User: The target is a YqcC-like domain-containing protein from Gammaproteobacteria.

Target sequence: MVAVLISQPVPTMTSPQNSQALAQAADCVLAVEQAMRDGGLWHTDVPTPAAMASRTPFCADTLAFTEWLQFIFVPRMRELIETGGPLPSASGIAVMAEAKLTGNSSAENLVIEVLAAFDRLVEREAG

Starting binder: MKIEDLTKKELKKLRKRLKKRAKKYGSEDFKIYFGNPKTKKEAEEAVDEYIDFLKKQVKKRRKKQ

Advisor: All the structures and binding effects here come from computation, and none is measured.

User: What happens with L18F, R21H, Y33E and F34M in the binder?

Advisor: Together they are predicted to be harmful, and the design has no reliable binding pose. In the starting binder, Y33 nestles among the target's F58, W68, P88 and I93, while F34 rests on target P57. Putting a charged glutamate in such nonpolar surroundings is a plausible cause, but the four substitutions cannot be separated. The starting binder remains the template.

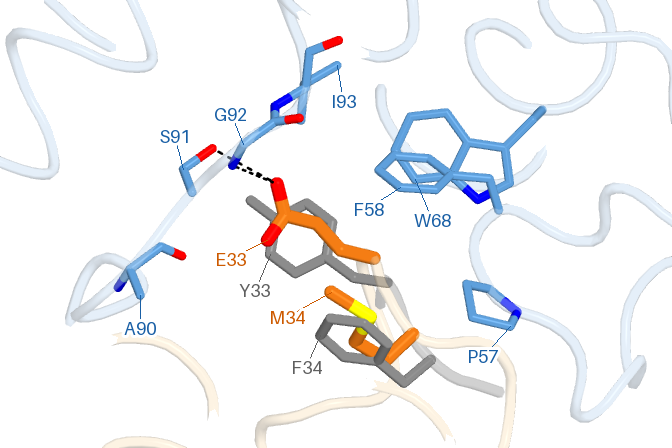
Y33E and F34M near target P57, F58, W68 and I93, with old side chains gray, new ones orange and target residues blue. Here and below, any dashes link polar atoms that lie close in one sampled model; the description keeps to bonds found in a majority of the models.

User: What about A46R alone?

Advisor: This is predicted to be very helpful. On the binder's third helix, A46 only rests against target P57, whereas arginine lies along target R55 and hydrogen-bonds to its backbone. That bond and the longer side chain's packing apparently outweigh having two positive charges close together. This design becomes the template.

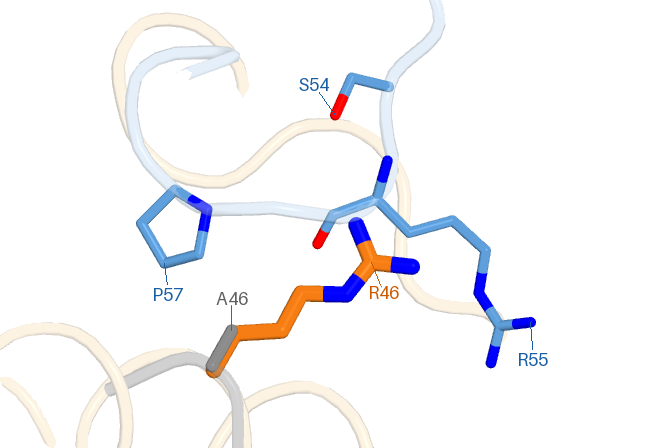
A46R beside target S54, R55 and P57.

User: How do K20R, D29G, Y50F and F53I fare together?

Advisor: The combination is predicted to be helpful. In the second helix, D29 leans on target P88, while glycine forms backbone hydrogen bonds with target S89 and A90, perhaps because it allows a closer approach. F50 gives up tyrosine's hydrogen bonds but stays against target P57, F58 and M96. I53 keeps target M96 and trades A99 for P57, and position 20 has no stable contact either way. Binder R21 also gains a salt bridge to target E123. No single substitution can be credited from this design, and all four join the template.

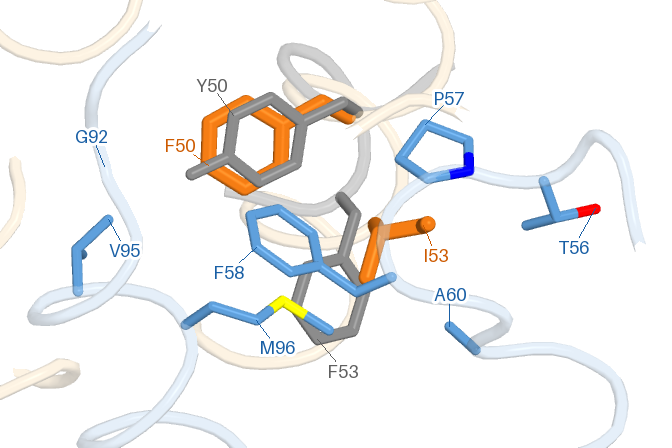
Y50F and F53I among target P57, F58, G92 and M96.

User: And G29D, Y33F, E49I and I53F?

Advisor: The set is predicted to be harmful. Restoring D29 removes the backbone bonds to target S89 and A90, and binder R21 loses its salt bridge. F33 keeps most of tyrosine's contacts, I49 still touches target P57, and F53 shifts from P57 back toward A99. The lost polar contacts may matter most, though none of these substitutions is isolated.

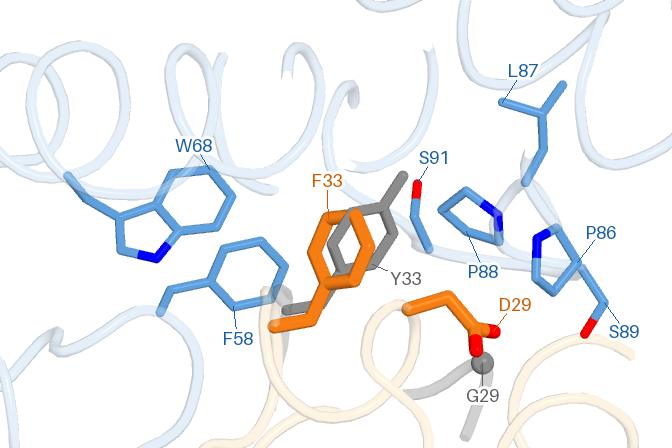
Y33F and G29D near target F58, W68, P88 and S89.

User: What does L18K do?

Advisor: It is predicted to be very harmful. In the template, L18 extends from the first helix onto target A90; with lysine, no dependable pose emerges. A charged group probably suits this small nonpolar contact poorly, and leucine may also help hold the binder's helices together.

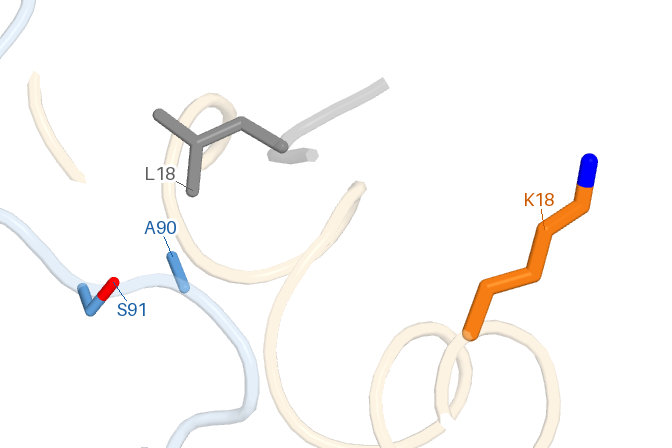
L18K near target A90 and S91, with the variant laid onto the template's pose.

User: Suppose the design has R21E, F30Y, Y33Q and R46G.

Advisor: The predicted effect is very harmful. E21 still hydrogen-bonds to target S89 but cannot form arginine's salt bridge with the acidic target E123. Y30 loses phenylalanine's contact with target A90. Q33 finds hydrogen bonds to the target backbone but leaves W68, F73 and P88, and G46 gives up the hold on target R55. With so many losses, the blame cannot be assigned to one.

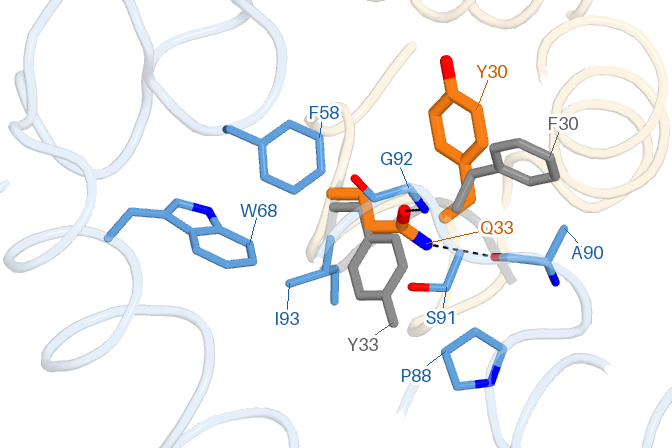
Y33Q and F30Y near target F58, W68, A90 and I93.

User: What if F50Y is made on its own?

Advisor: Restoring the tyrosine is predicted to be harmful. Both rings sit against target P57, F58 and M96, and the hydroxyl adds a hydrogen bond to the backbone of target G92. That bond may not repay the cost of taking a polar group out of water. The template keeps F50.

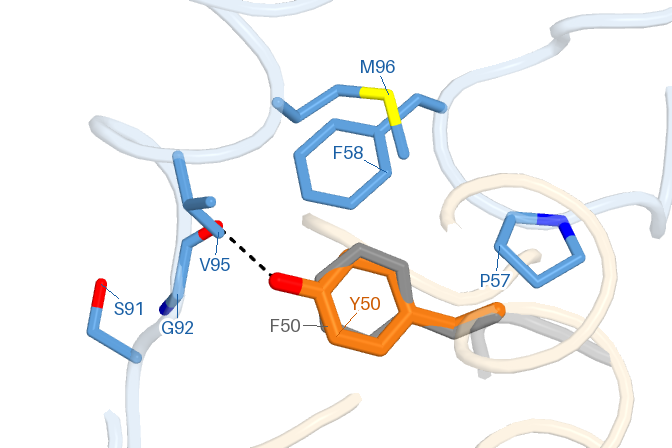
F50Y among target P57, F58, G92 and M96.

User: How does F34I turn out?

Advisor: It is predicted to be strongly harmful. From the loop after the second helix, F34 covers target P57 and F58, while isoleucine only grazes R55 and P57. Binder L18 and G29 also lose contacts with target A90. Being hydrophobic seems insufficient here, and the ring's reach and flat shape probably matter.

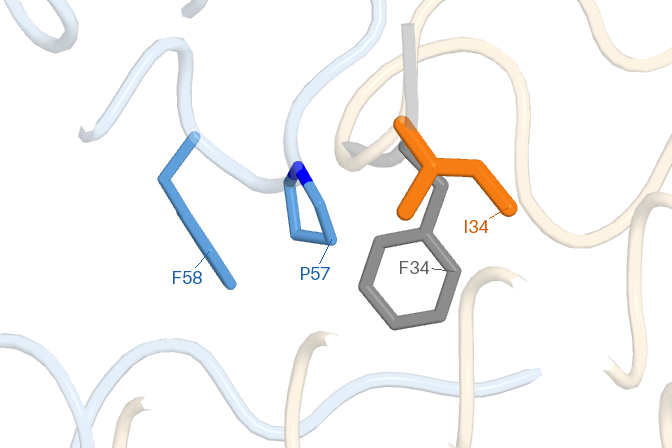
F34I beside target P57 and F58.

User: And G35Q, next door?

Advisor: That substitution is predicted to be harmful. G35 hardly meets the target, whereas glutamine hydrogen-bonds to the backbone of target M52 and S54 and lies against R55 and C59. These added contacts do not explain the result. The binder's loop may need glycine's flexibility, and binder G29 does lose its bond to target A90.

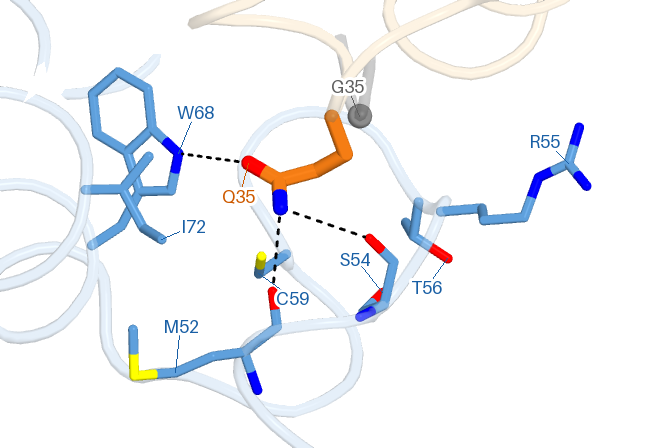
G35Q near target M52, S54, R55 and C59.

User: What comes of E49W?

Advisor: The tryptophan is predicted to be very harmful. Like glutamate, it touches target P57, and it also reaches T56. Elsewhere, however, binder G29 loses its backbone bonds and binder F30 leaves target A90. The bulky ring may shift the binder, gaining a local contact at the expense of the wider fit.

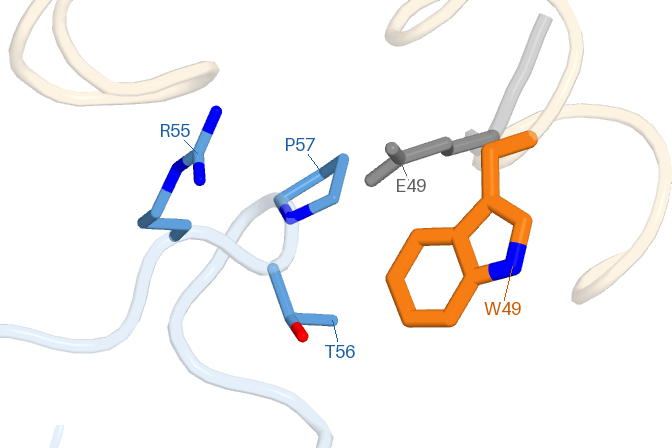
E49W beside target R55, T56 and P57.

User: What about R17W, L18R, Y25H and Q57Y?

Advisor: As a group they are predicted to be very harmful, leaving no trustworthy pose. In the template, R17 forms a salt bridge with target E123, L18 and Y25 rest on target A90 and S89, and Q57 touches target A99. L18R introduces a positive charge just as L18K does, which makes it a suspect, but the others may contribute.

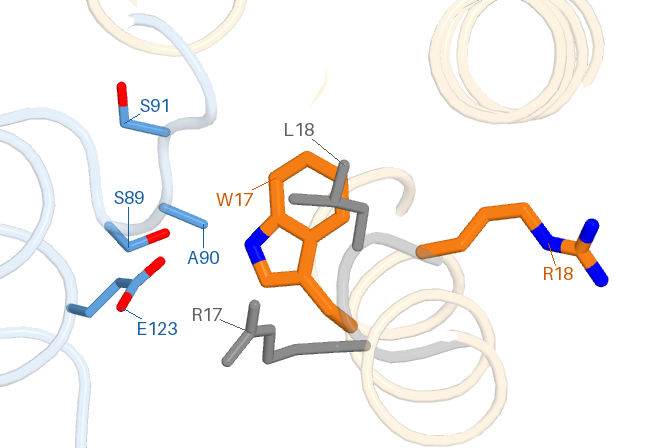
R17W and L18R near target S89, A90 and E123.

User: How about F34A, R46Y, L54D and R61M?

Advisor: These are predicted to be very harmful, and the binder's placement is too uncertain to read new contacts. The substitutions remove the ring on target P57 and F58, replace the arginines that bond to the target backbone at R55, E98 and A99, and put a charge where leucine meets target V95 and M96. Any of these could contribute.

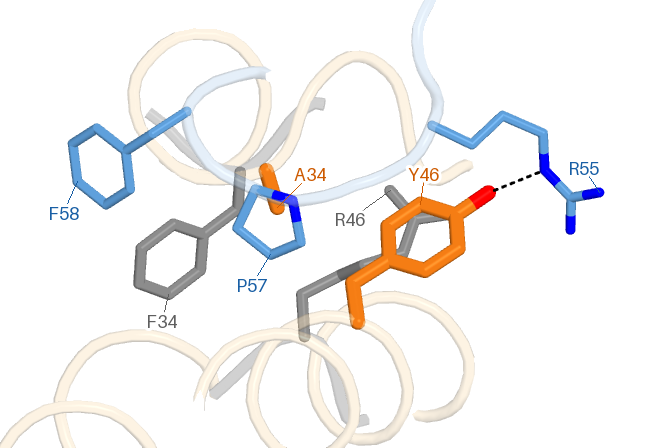
F34A and R46Y near target R55, P57 and F58.

User: What is the effect of Y25W?

Advisor: The prediction is that it is very harmful. Y25, in the first helix, lies on target S89 and hydrogen-bonds to the backbone of target A126. Tryptophan holds no lasting contact, and binder G29's backbone bonds disappear too. Tyrosine's size and hydroxyl seem to suit this spot better than a larger ring.

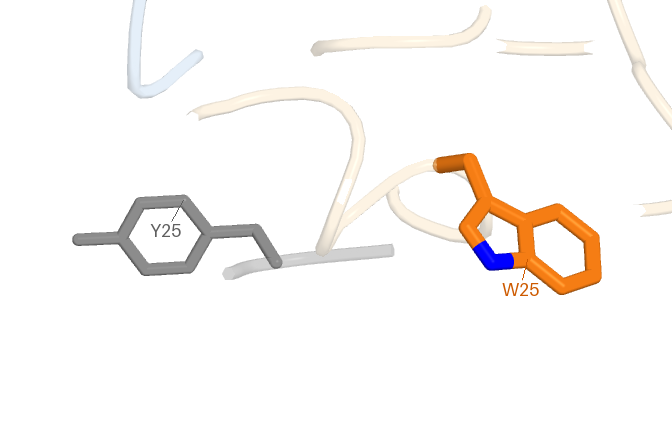
Y25W with the template laid onto the new pose, and no target residue near enough to draw.

User: And Y33L?

Advisor: Leucine is predicted to be harmful here. It keeps the backbone bond to target F58 and still touches W68 and I93, but misses F73, P88 and A90, which tyrosine reaches. Binder G29's bonds and binder R21's salt bridge also go. The smaller side chain probably underfills the pocket.

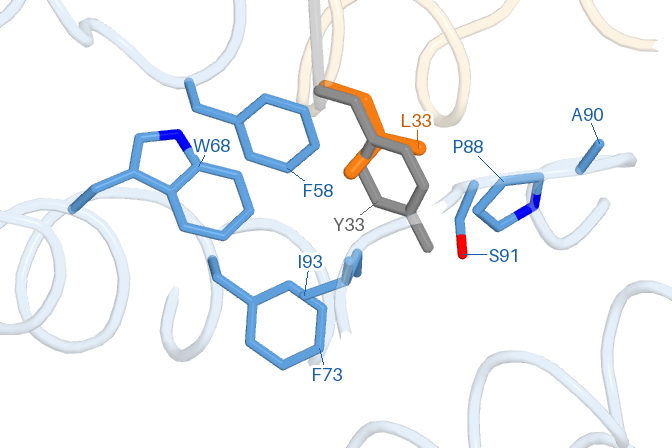
Y33L among target F58, W68, F73, P88 and I93.

User: What happens with R46E?

Advisor: Reversing the charge is predicted to be very harmful. Glutamate might be expected to pair with target R55, yet it only brushes that loop, losing arginine's packing and backbone hydrogen bond. As with A46R, reach and hydrogen bonding appear to count for more than charge matching.

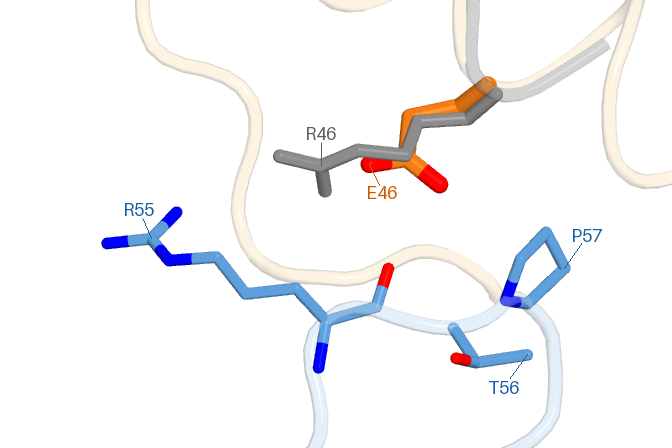
R46E beside target R55, T56 and P57.

User: How does G29P fare?

Advisor: It is predicted to be harmful. Proline settles against target L80, L87 and P88, but glycine's bonds to target S89 and A90 vanish, as does binder R21's salt bridge. Proline has no backbone NH to donate, and its ring may block the close approach that aspartate also seems to prevent.

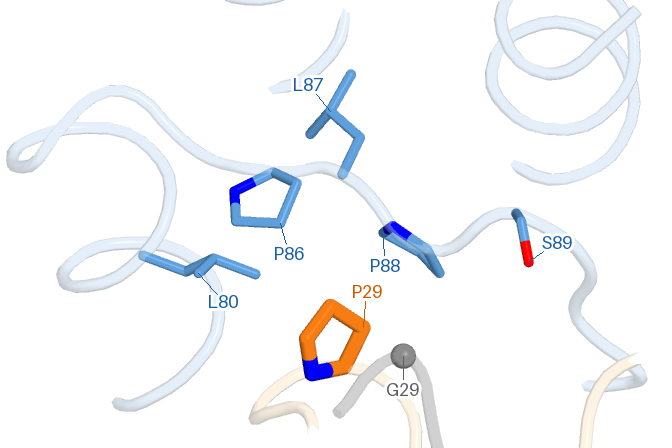
G29P near target L80, L87, P88 and S89.

User: What about R21G, E49F, L54A and R61Q?

Advisor: Jointly they are predicted to be very harmful. G21 loses the salt bridge to target E123, A54 scarcely reaches target V95, and Q61 lacks arginine's bonds to the backbone of target E98 and A99. F49 adds a contact with target T56 while binder G29's bonds are lost, echoing E49W. The damage may be spread across several positions.

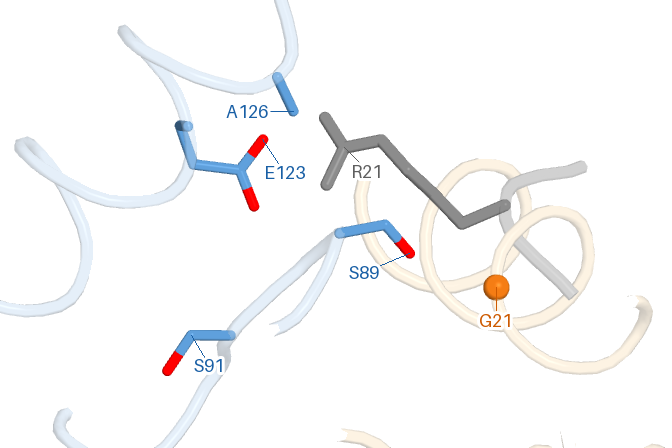
R21G near target S89, E123 and A126.

User: Which design is best overall?

Advisor: It is the template carrying A46R, K20R, D29G, Y50F and F53I. It is predicted to bind far better than the starting binder, with a confidently modelled interface.

Final binder: MKIEDLTKKELKKLRKRLKRRAKKYGSEGFKIYFGNPKTKKEAEERVDEFIDILKKQVKKRRKKQ

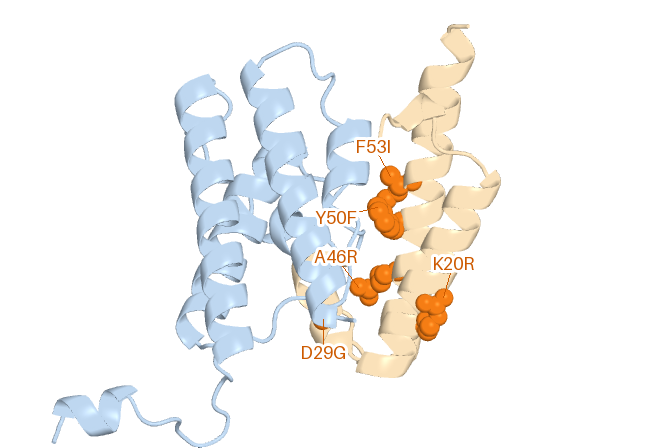
The whole final complex, with the target pale blue, the binder pale orange and side chains that differ from the start as orange spheres.

User: What does this target want from a binder?

Advisor: The predictions favor an aromatic center. Binder Y33 fills the pocket lined by target F58, W68, F73 and I93, and F34 covers target P57 and F58. F50, better without a hydroxyl, lies against target P57, F58 and M96. Nonpolar I53 and L54 extend this patch over target M96 and V95, while L18 and F30 cover target A90, though of these four only L18 is changed alone.

Around that center, they favor bonds to the target's backbone: a long arginine at binder position 46 for target R55, glycine at 29 for S89 and A90, and tyrosine at 25 for A126. Binder R17 and R21 pair with target E123, and R61 reaches target E98 and A99, although the evidence for these arginines comes only from combined substitutions.

The predictions argue against a positive charge at binder position 18, glutamate at 46, aliphatic replacements for the rings at 33 and 34, tryptophan at 25 or 49, and replacing the glycines at 29 and 35. Extra contacts alone are a poor guide, since several designs gain them locally while loosening the modelled fit against target S89 and A90.